# Fitting a nanobody to a strand edge and two helices

The site on pathogenesis-related protein 1 from Sesamum posed a mixed chemical problem. An exposed strand edge offered backbone hydrogen bonds amid acidic side chains, a neighbouring helix and loop presented a lysine between two prolines, and the end of the C-terminal helix added a largely polar patch. A nanobody had to accommodate all of these surfaces at once.

Target sequence: MAFNFEVETELKSNAEKVWDALKQHATIFPKAAPDKYDSVEVLEGDGLSVGSVVLFTKTETNGNATIMKQRIELVDEANKTLIYNVIGGNIMKYYKSYKSITSVSDKQGDSDGDGDGALVKCRVEFEKAAVEQQVPDPQLLKTFILQLFHQMDAYLLNTTPN

Starting nanobody: EVQLVESGGGLVQPGGSLRLSCAASGRPISDLEMAWYRQAPGKGRELVAGIAPNGGTYYADSVKGRFTISRDNAKNTLYLQMNSLRPEDTAVYYCVAFLDIRDALTGGLLKVSIYWGQGTLVTVSS

The two are predicted to dock like this:
């Protein structure tokens, strides 16, 4: 049985800047959110192109690790859409499949002028590892994703002058 | 391996100044992106200021114009000069370093590693 959820948020950085950062998430996310990662490692490919495999690791204070291995499935420049599958790591104890679809567009607004920001949509599609498998509350995943996008935005606003 | 040790925290009156230091070992700081983060009681860690390997600096809006990040490559030490301190600047301040490992031939990213110091407490209070 397939499940999904979506998050959507507005960011202050413009859509081109946000899209460039998303394409480079293996470099940008750990620097923008050092509270969420200990390391990011490119296991296959260049970490940018379709087929790249990237390993994200966070060791908690209790010694437990959160590990997510992702493979990039689509980098669509025209629609500013990035798709990856989670293909490994301890998160897979919950999921048979886990796909993330993130897209960026211009923020609609005629009042803010140049550099008006971006709209980011992230859809997650997943299947449970087993029928009886309890999965983490999707609201916690939504909160994590929203925090990560806003941390990325803050990084971009502070590290790249116009 | 990068090791970071912060110092210079303390109690200071509003409007006062402090200078934080972060002594790094294991790698030249000229090879690292480094930053100061802070964590106020009951809140998450937030960016304060950062410095890229090429020397470019950046600041959170809340500290811009009051705080200055700098480094001394010869001493392998990062600094944060904090002027015009306010009660809302009260926090534990952390030094963080980011190390990018790249393929020497292609320049392609292989790994990003993050290193934290233990933190130094700054209290701004009358």
């Amino acid at each position: 049985m397939a499940f999904n959820f979506e998050v959507e948020t507005e960011l202050k950085s413009n859509a081109e800047k946000v899209w460039d950062a998303l394409k480079q998430h293996a470099t940008i996310f750990p620097k923008a959110a050092p509270d969420k990662y200990d390391s990011v490692e490119v296991l296959e490919g260049d970490g940018l192109s379709v087929g790249s495999v990237v390993l994200f690791t966070k060791t908690e204070t209790n010694g437990n690790a959160t590990i997510m291995k992702q493979r990039i499935e689509l980098v669509d420049e025209a629609n500013k859409t990035l798709i990856y599958n989670v293909i490994g790591g301890n998160i897979m104890k919950y999921y048979k499949s886990y796909k993330s679809i993130t897209s960026v567009s211009d923020k609609q607004g005629d009042s803010d002028g140049d550099g008006d920001g971006a709209l980011v949509k992230c859809r997650v599609e997943f299947e449970k590892a087993a029928v009886e498998q309890q999965v983490p509350d999707p609201q916690l995943l939504k909160t994590f994703i929203l925090q990560l996008f806003h941390q990325m935005d803050a990084y971009l606003l502070n590290t790249t002058p116009n | 391996e990068v090791q970071l040790v912060e110092s210079g925290g303390g109690l200071v009156q509003p409007g006062g100044s402090l200078r934080l230091s972060c002594a790094a070992s294991g790698r030249p700081i000229s090879d690292l992106e480094m930053a100061w983060y802070r964590q106020a009681p009951g809140k998450g860690r937030e960016l304060v200021a950062g410095i890229a390997p090429n020397g470019g600096t950046y600041y959170a809006d809340s500290v811009k114009g009051r705080f200055t990040i700098s480094r001394d490559n010869a001493k392998n030490t990062l600094y944060l000069q904090m002027n015009s301190l306010r009660p809302e600047d009260t926090a534990v301040y952390y030094c963080v370093a980011f190390l990018d490992i790249r393929d020497a031939l292609t320049g392609g990213l292989l790994k990003v590693s993050i290193y934290w110091g233990q933190g130094t407490l700054v209290t701004v209070s009358s």

The structures were computed, and every effect on binding was a prediction drawn from how a structure model scored the interface, with nothing measured. Each design made one substitution in the incumbent, the best design up to that point. Residues are numbered sequentially along each chain, without an antibody numbering scheme.

## 1. p.Gly56Arg

With p.Gly56Arg in CDR2, the design was superior to the start by the score and became the incumbent. Glycine had made no consistent contact, whereas arginine hydrogen-bonded to the backbone of target Thr159. Helix ends often leave carbonyls exposed, which may explain why a long, positively charged donor suited this spot.

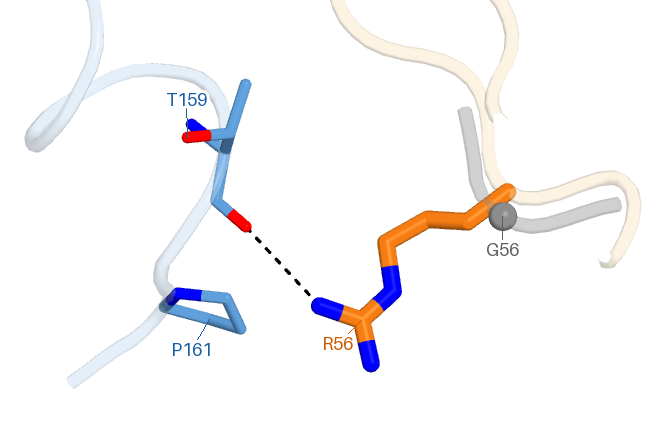
The p.Gly56Arg substitution, with the old residue in gray, the new one in orange, and target Thr159 and Pro161 in blue. Here and below, any dashes link polar atoms that lie close in one sampled model; the text counts only contacts that most of the models share.

## 2. p.Gly108Arg

Adding p.Gly108Arg in CDR3 gave a design that was superior by the score, so both arginines were carried forward. Where glycine had lacked a regular partner, the new side chain lay against target Asp46. Positive charge near this acidic loop residue was plausibly helpful, although the model showed packing and no salt bridge.

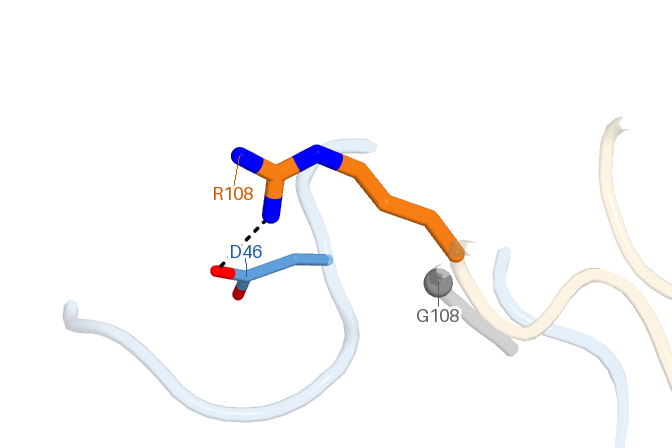
The p.Gly108Arg substitution beside target Asp46.

## 3. p.Leu110Ile

The CDR3 substitution p.Leu110Ile scored level with the incumbent and was not kept. Both isomers made the same main-chain hydrogen bond to target Val42, an interaction that need not depend on where the side chain branches. Elsewhere, binder Arg56 lost a contact with target Pro161 that it had made in the incumbent, at no evident cost.

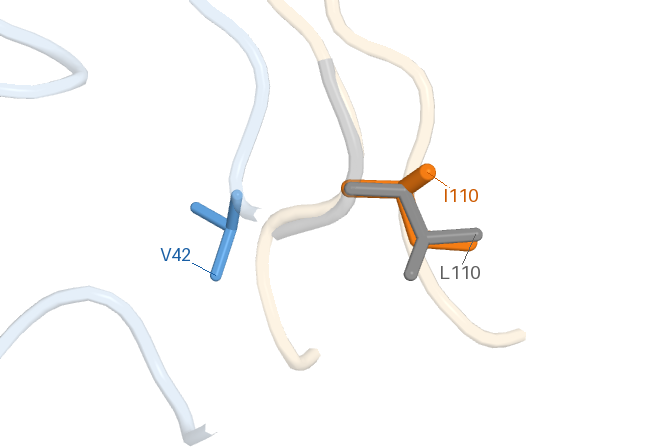
The p.Leu110Ile substitution with target Val42.

## 4. p.Arg102Glu

Reversing a CDR3 charge with p.Arg102Glu was inferior by the score, and arginine stayed. It had only grazed target Thr27, and glutamate found no lasting contact. Binder Glu33 lost its hydrogen bond to target Tyr155, while binder Arg56 and Leu109 parted from target Pro161 and Ala26, respectively. Binder Leu47 gained contact with target Asn158. With so little direct contact at stake, the arginine may have mattered through loop conformation or local charge balance.

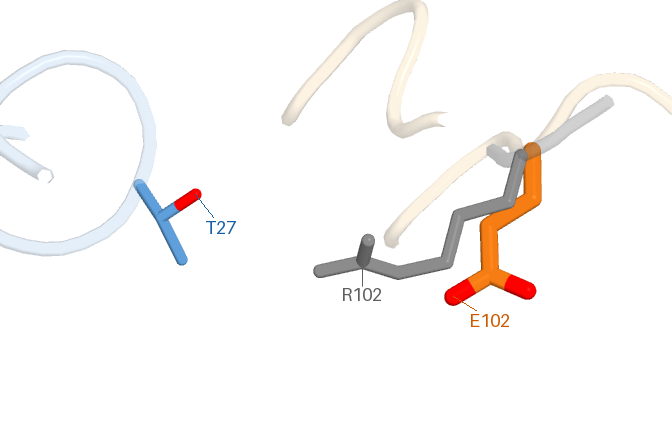
The p.Arg102Glu substitution near target Thr27.

## 5. p.Tyr58Phe

The score was essentially unchanged by p.Tyr58Phe in CDR2, and the incumbent stood. Phenylalanine rested against target Asn158 and Thr159 just as tyrosine had, although binder Arg56 slipped off target Pro161. The ring appeared sufficient for this packing, with little contribution from the hydroxyl.

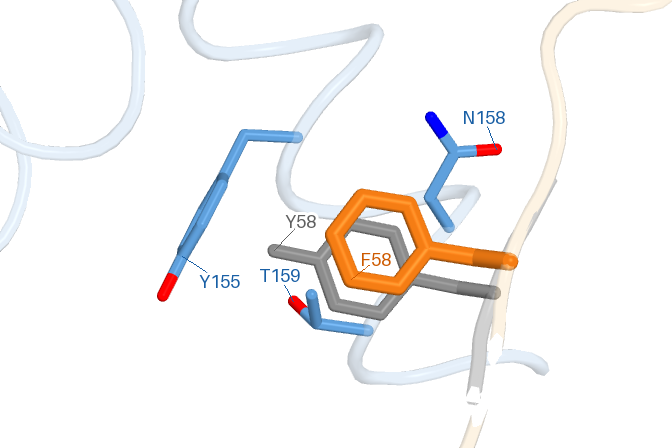
The p.Tyr58Phe substitution with target Tyr155, Asn158 and Thr159.

## 6. p.Phe98Gln

The design carrying p.Phe98Gln in CDR3 was far inferior by the score and was set aside. Phenylalanine had covered target Lys31 and Pro34. Glutamine still touched Lys31 and added a hydrogen bond to its backbone, but it gave up Pro34, and binder Ile114 lost contact with target Tyr37. An aromatic face fits well against a proline ring and the methylenes of lysine, and a new polar bond apparently could not replace that nonpolar cover.

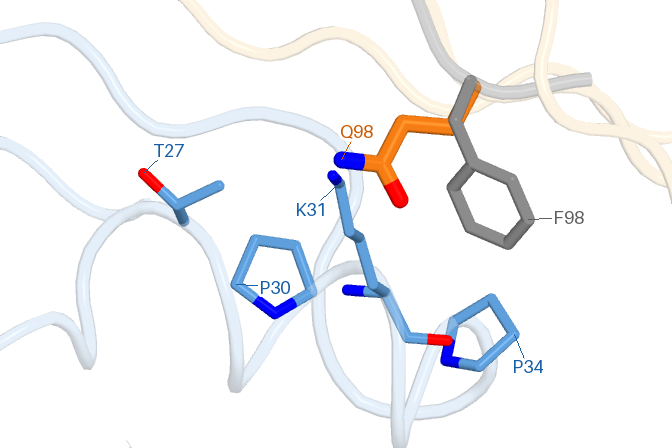
The p.Phe98Gln substitution among target Thr27, Pro30, Lys31 and Pro34.

## 7. p.Glu33Ile

In CDR1, p.Glu33Ile was on a par with the incumbent by the score and was not adopted. Glutamate had formed a salt bridge to target Lys31 and a hydrogen bond to target Tyr155. Isoleucine exchanged both for packing against Lys31, and binder Val112 gained contact with target Thr27. The nonpolar contacts may have offset the loss, particularly as binder Asp100 still paired with the lysine.

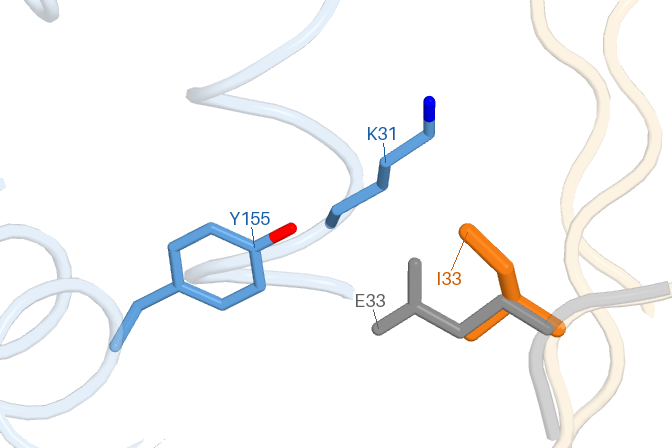
The p.Glu33Ile substitution with target Lys31 and Tyr155.

## 8. p.Asp100Lys

The CDR3 substitution p.Asp100Lys proved inferior by the score, so aspartate was retained. Its salt bridge with target Lys31 had given way to two positive charges close together, making repulsion the likely explanation. The links from binder Glu33 to target Tyr155 and from binder Arg56 to target Pro161 also disappeared, while binder Leu47 picked up target Asn158.

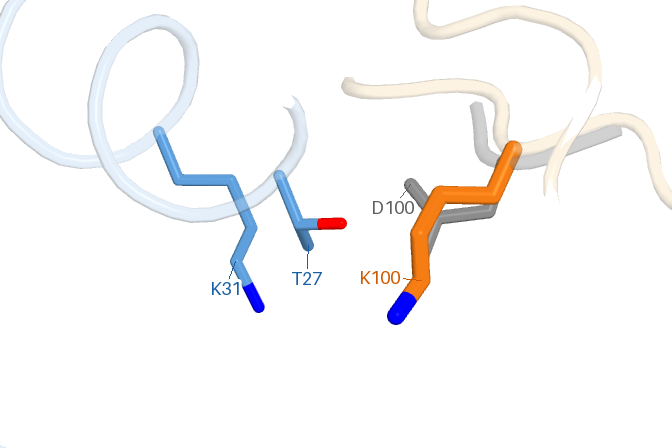
The p.Asp100Lys substitution beside target Thr27 and Lys31.

## 9. p.Ser113Tyr

By the score, p.Ser113Tyr in CDR3 was inferior, and it was dropped. Serine had brushed target Asp38 and Ser39, and tyrosine made only glancing contact with Asp38. Binder Lys111 gained a salt bridge to target Glu41, while binder Arg56 left target Pro161. These contacts did not readily explain the decline.

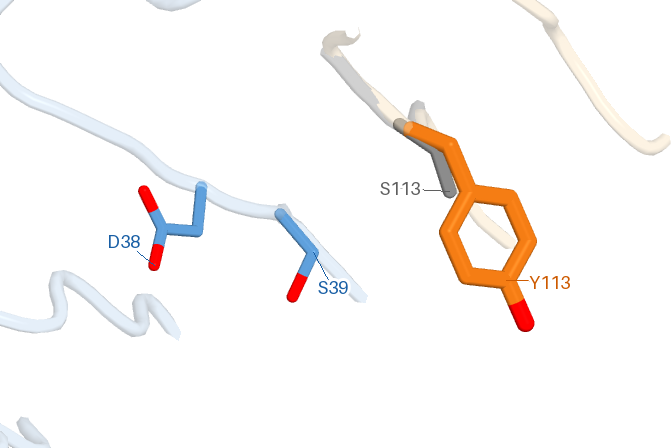
The p.Ser113Tyr substitution alongside target Asp38 and Ser39.

## 10. p.Arg56Phe

Placing an aromatic ring in CDR2 with p.Arg56Phe was inferior by the score, and arginine remained. In the incumbent it had leaned on target Pro161, whereas phenylalanine settled against target Thr159. The ring offered neither positive charge nor a side-chain hydrogen-bond donor, which suggested that packing alone was a poorer match for this helix end.

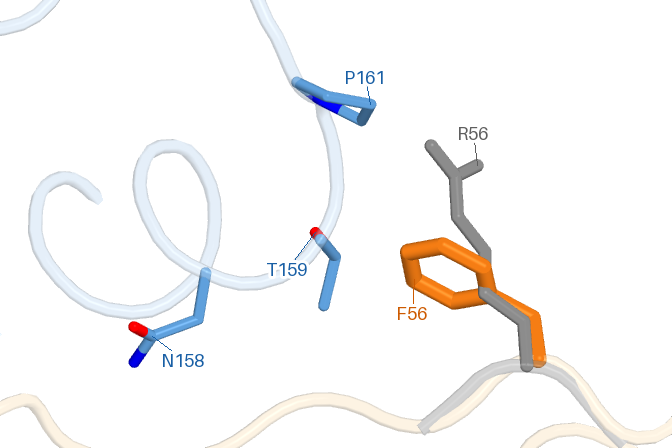
The p.Arg56Phe substitution with target Asn158, Thr159 and Pro161.

## 11. p.Val112Phe

Enlarging a CDR3 side chain with p.Val112Phe left the design far inferior by the score, and valine was kept. Phenylalanine preserved the packing against target Pro30 and the main-chain bond to target Val40, but also reached target Lys31. That lysine lost its salt bridge to binder Asp100 and gained packing with binder Glu33, which in turn lost its bond to target Tyr155. Binder Arg56 also came away from target Pro161. The ring probably crowded the lysine and disturbed the polar network around it.

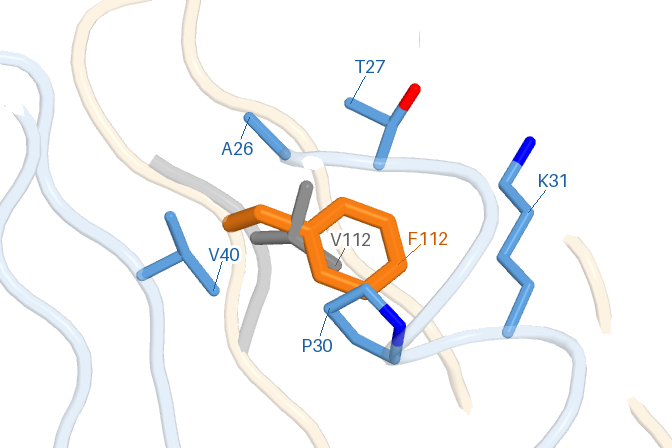
The p.Val112Phe substitution among target Ala26, Thr27, Pro30, Lys31 and Val40.

## 12. p.Ile114Trp

With p.Ile114Trp in CDR3, the design was far inferior by the score and went no further. Isoleucine had nestled among target Pro30, Pro34, Tyr37 and Asp38, with a main-chain hydrogen bond to Asp38. The tryptophan variant could not be placed reliably, so its contacts could not be interpreted. Most likely the indole was too large for this recess.

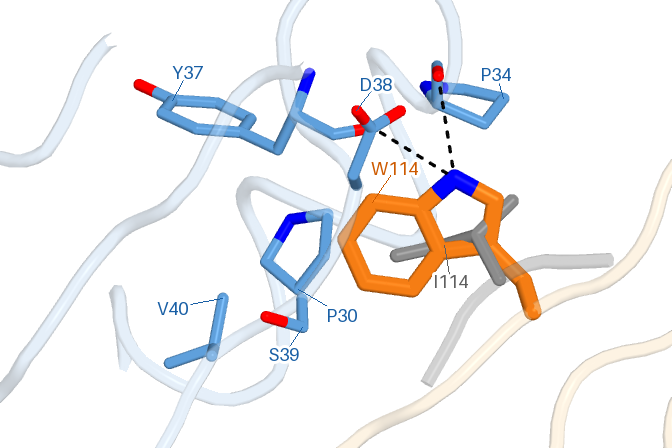
The p.Ile114Trp substitution with target Pro30, Pro34, Tyr37, Asp38, Ser39 and Val40.

## 13. p.Arg56Lys

The CDR2 substitution p.Arg56Lys was comparable by the score, leaving the incumbent in place. Lysine gave up arginine's packing against target Pro161 and only skimmed target Asn158. Since glycine and phenylalanine had both ranked below arginine, a flexible, positively charged side chain seemed to matter more here than any particular contact.

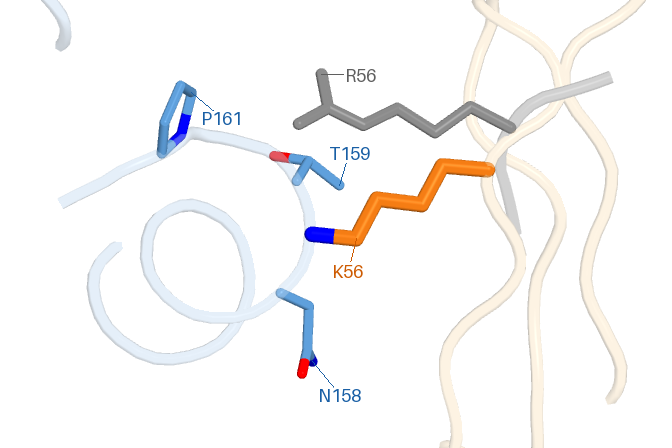
The p.Arg56Lys substitution near target Asn158, Thr159 and Pro161.

## 14. p.Ile114Val

Removing one carbon with p.Ile114Val in CDR3 was superior by the score, and this design became the incumbent. Valine kept the packing against target Pro30, Pro34 and Asp38, along with the main-chain bond to Asp38, but no longer reached target Tyr37. The smaller β-branched residue may have let the strand sit more comfortably, though the contacts alone did not account for the gain.

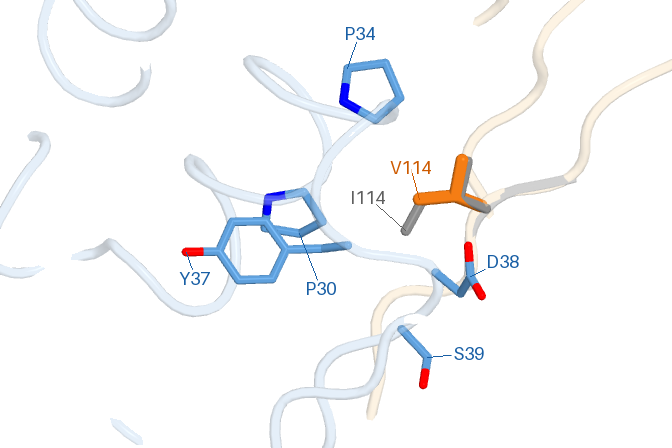
The p.Ile114Val substitution among target Pro30, Pro34, Tyr37, Asp38 and Ser39.

## 15. p.Val114Leu

At the same position, p.Val114Leu was inferior by the score, so valine stayed. Leucine held on to target Pro34 and Asp38, including the main-chain bond, but lost target Pro30. Binder framework residue Trp116 also lost its hydrogen bond to the backbone of target Pro34. Taken with isoleucine and tryptophan, this pointed to a tight space best filled by a compact, β-branched side chain.

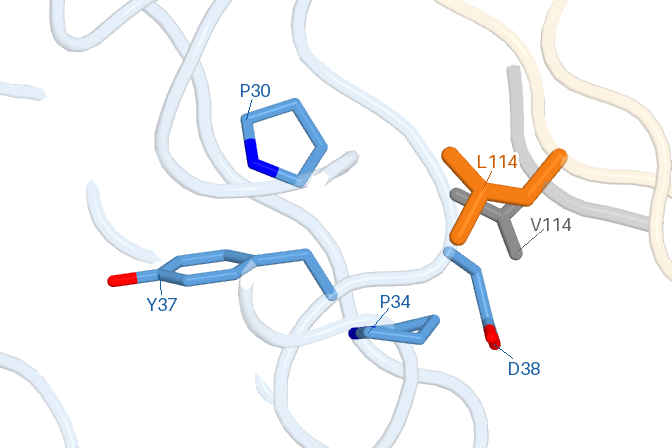
The p.Val114Leu substitution with target Pro30, Pro34, Tyr37 and Asp38.

## 16. p.Tyr58Phe

Made now in the incumbent containing Val114, p.Tyr58Phe again scored about the same and was not retained. Either ring lay against target Asn158 and Thr159, and an added contact between binder Val112 and target Lys31 brought no clear benefit. The hydroxyl thus looked dispensable in both backgrounds.

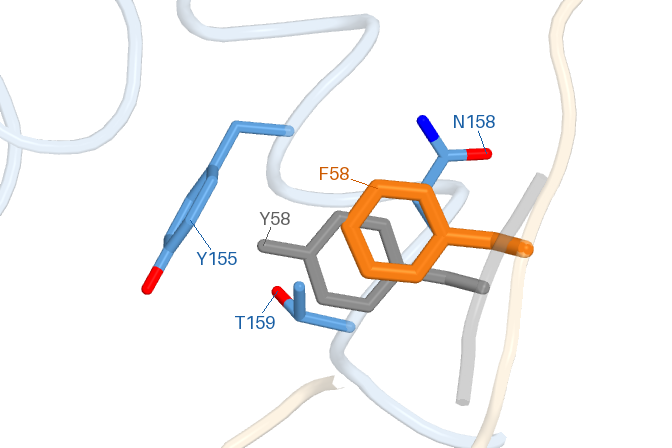
The p.Tyr58Phe substitution beside target Tyr155, Asn158 and Thr159.

## 17. p.Ala104Pro

The CDR3 substitution p.Ala104Pro was neither superior nor inferior by the score, and alanine remained. Neither residue made persistent contact with the target. The loop appeared to tolerate proline's restricted backbone without profiting from it.

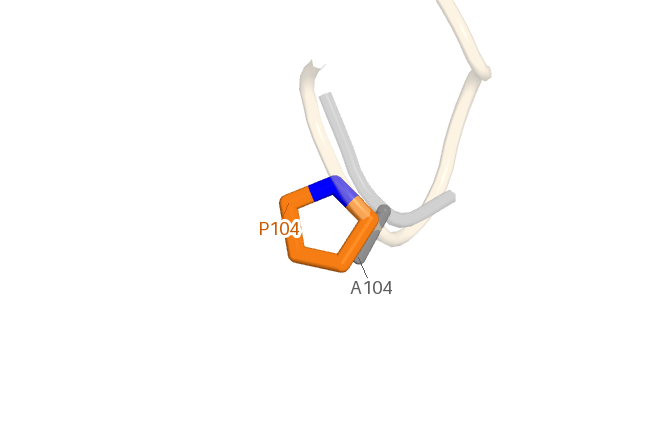
The p.Ala104Pro substitution, with no target residue close enough to be drawn.

## The best design and what the target wanted

The best design overall was design 14, which combined p.Gly56Arg, p.Gly108Arg and p.Ile114Val. It was far superior to the start by the score, and its interface was predicted with confidence.

Final nanobody: EVQLVESGGGLVQPGGSLRLSCAASGRPISDLEMAWYRQAPGKGRELVAGIAPNGRTYYADSVKGRFTISRDNAKNTLYLQMNSLRPEDTAVYYCVAFLDIRDALTGRLLKVSVYWGQGTLVTVSS

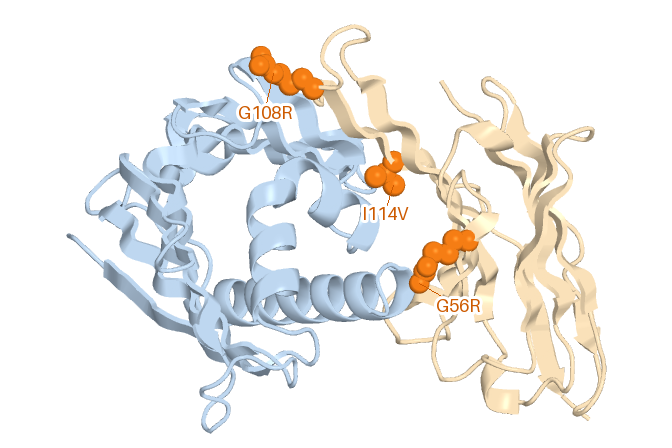
The whole final complex, with the target in pale blue, the binder in pale orange and the side chains that differ from the start as orange spheres.

The predictions favored an interface built on CDR3, with the backbones of binder residues 110, 112 and 114 paired to target Val42, Val40 and Asp38. Valine was the preferred side chain among those tried at 112 and 114, and the aromatic Phe98 covered target Pro30, Lys31 and Pro34. Binder Leu109, Tyr37 and Trp116 extended the packing but were never varied.

Around this core, the predictions favored an acid at binder position 100 facing target Lys31, arginine or lysine at 56 near the end of the target's C-terminal helix, and arginine at 108 beside target Asp46. The binder tolerated isoleucine at 33 and 110, phenylalanine at 58 and proline at 104.

The binder changes most strongly disfavored were large aromatics at 112 or 114 and glutamine in place of the ring at 98. The predictions also argued against charge reversal at 100 or 102, phenylalanine at 56, tyrosine at 113 and leucine at 114.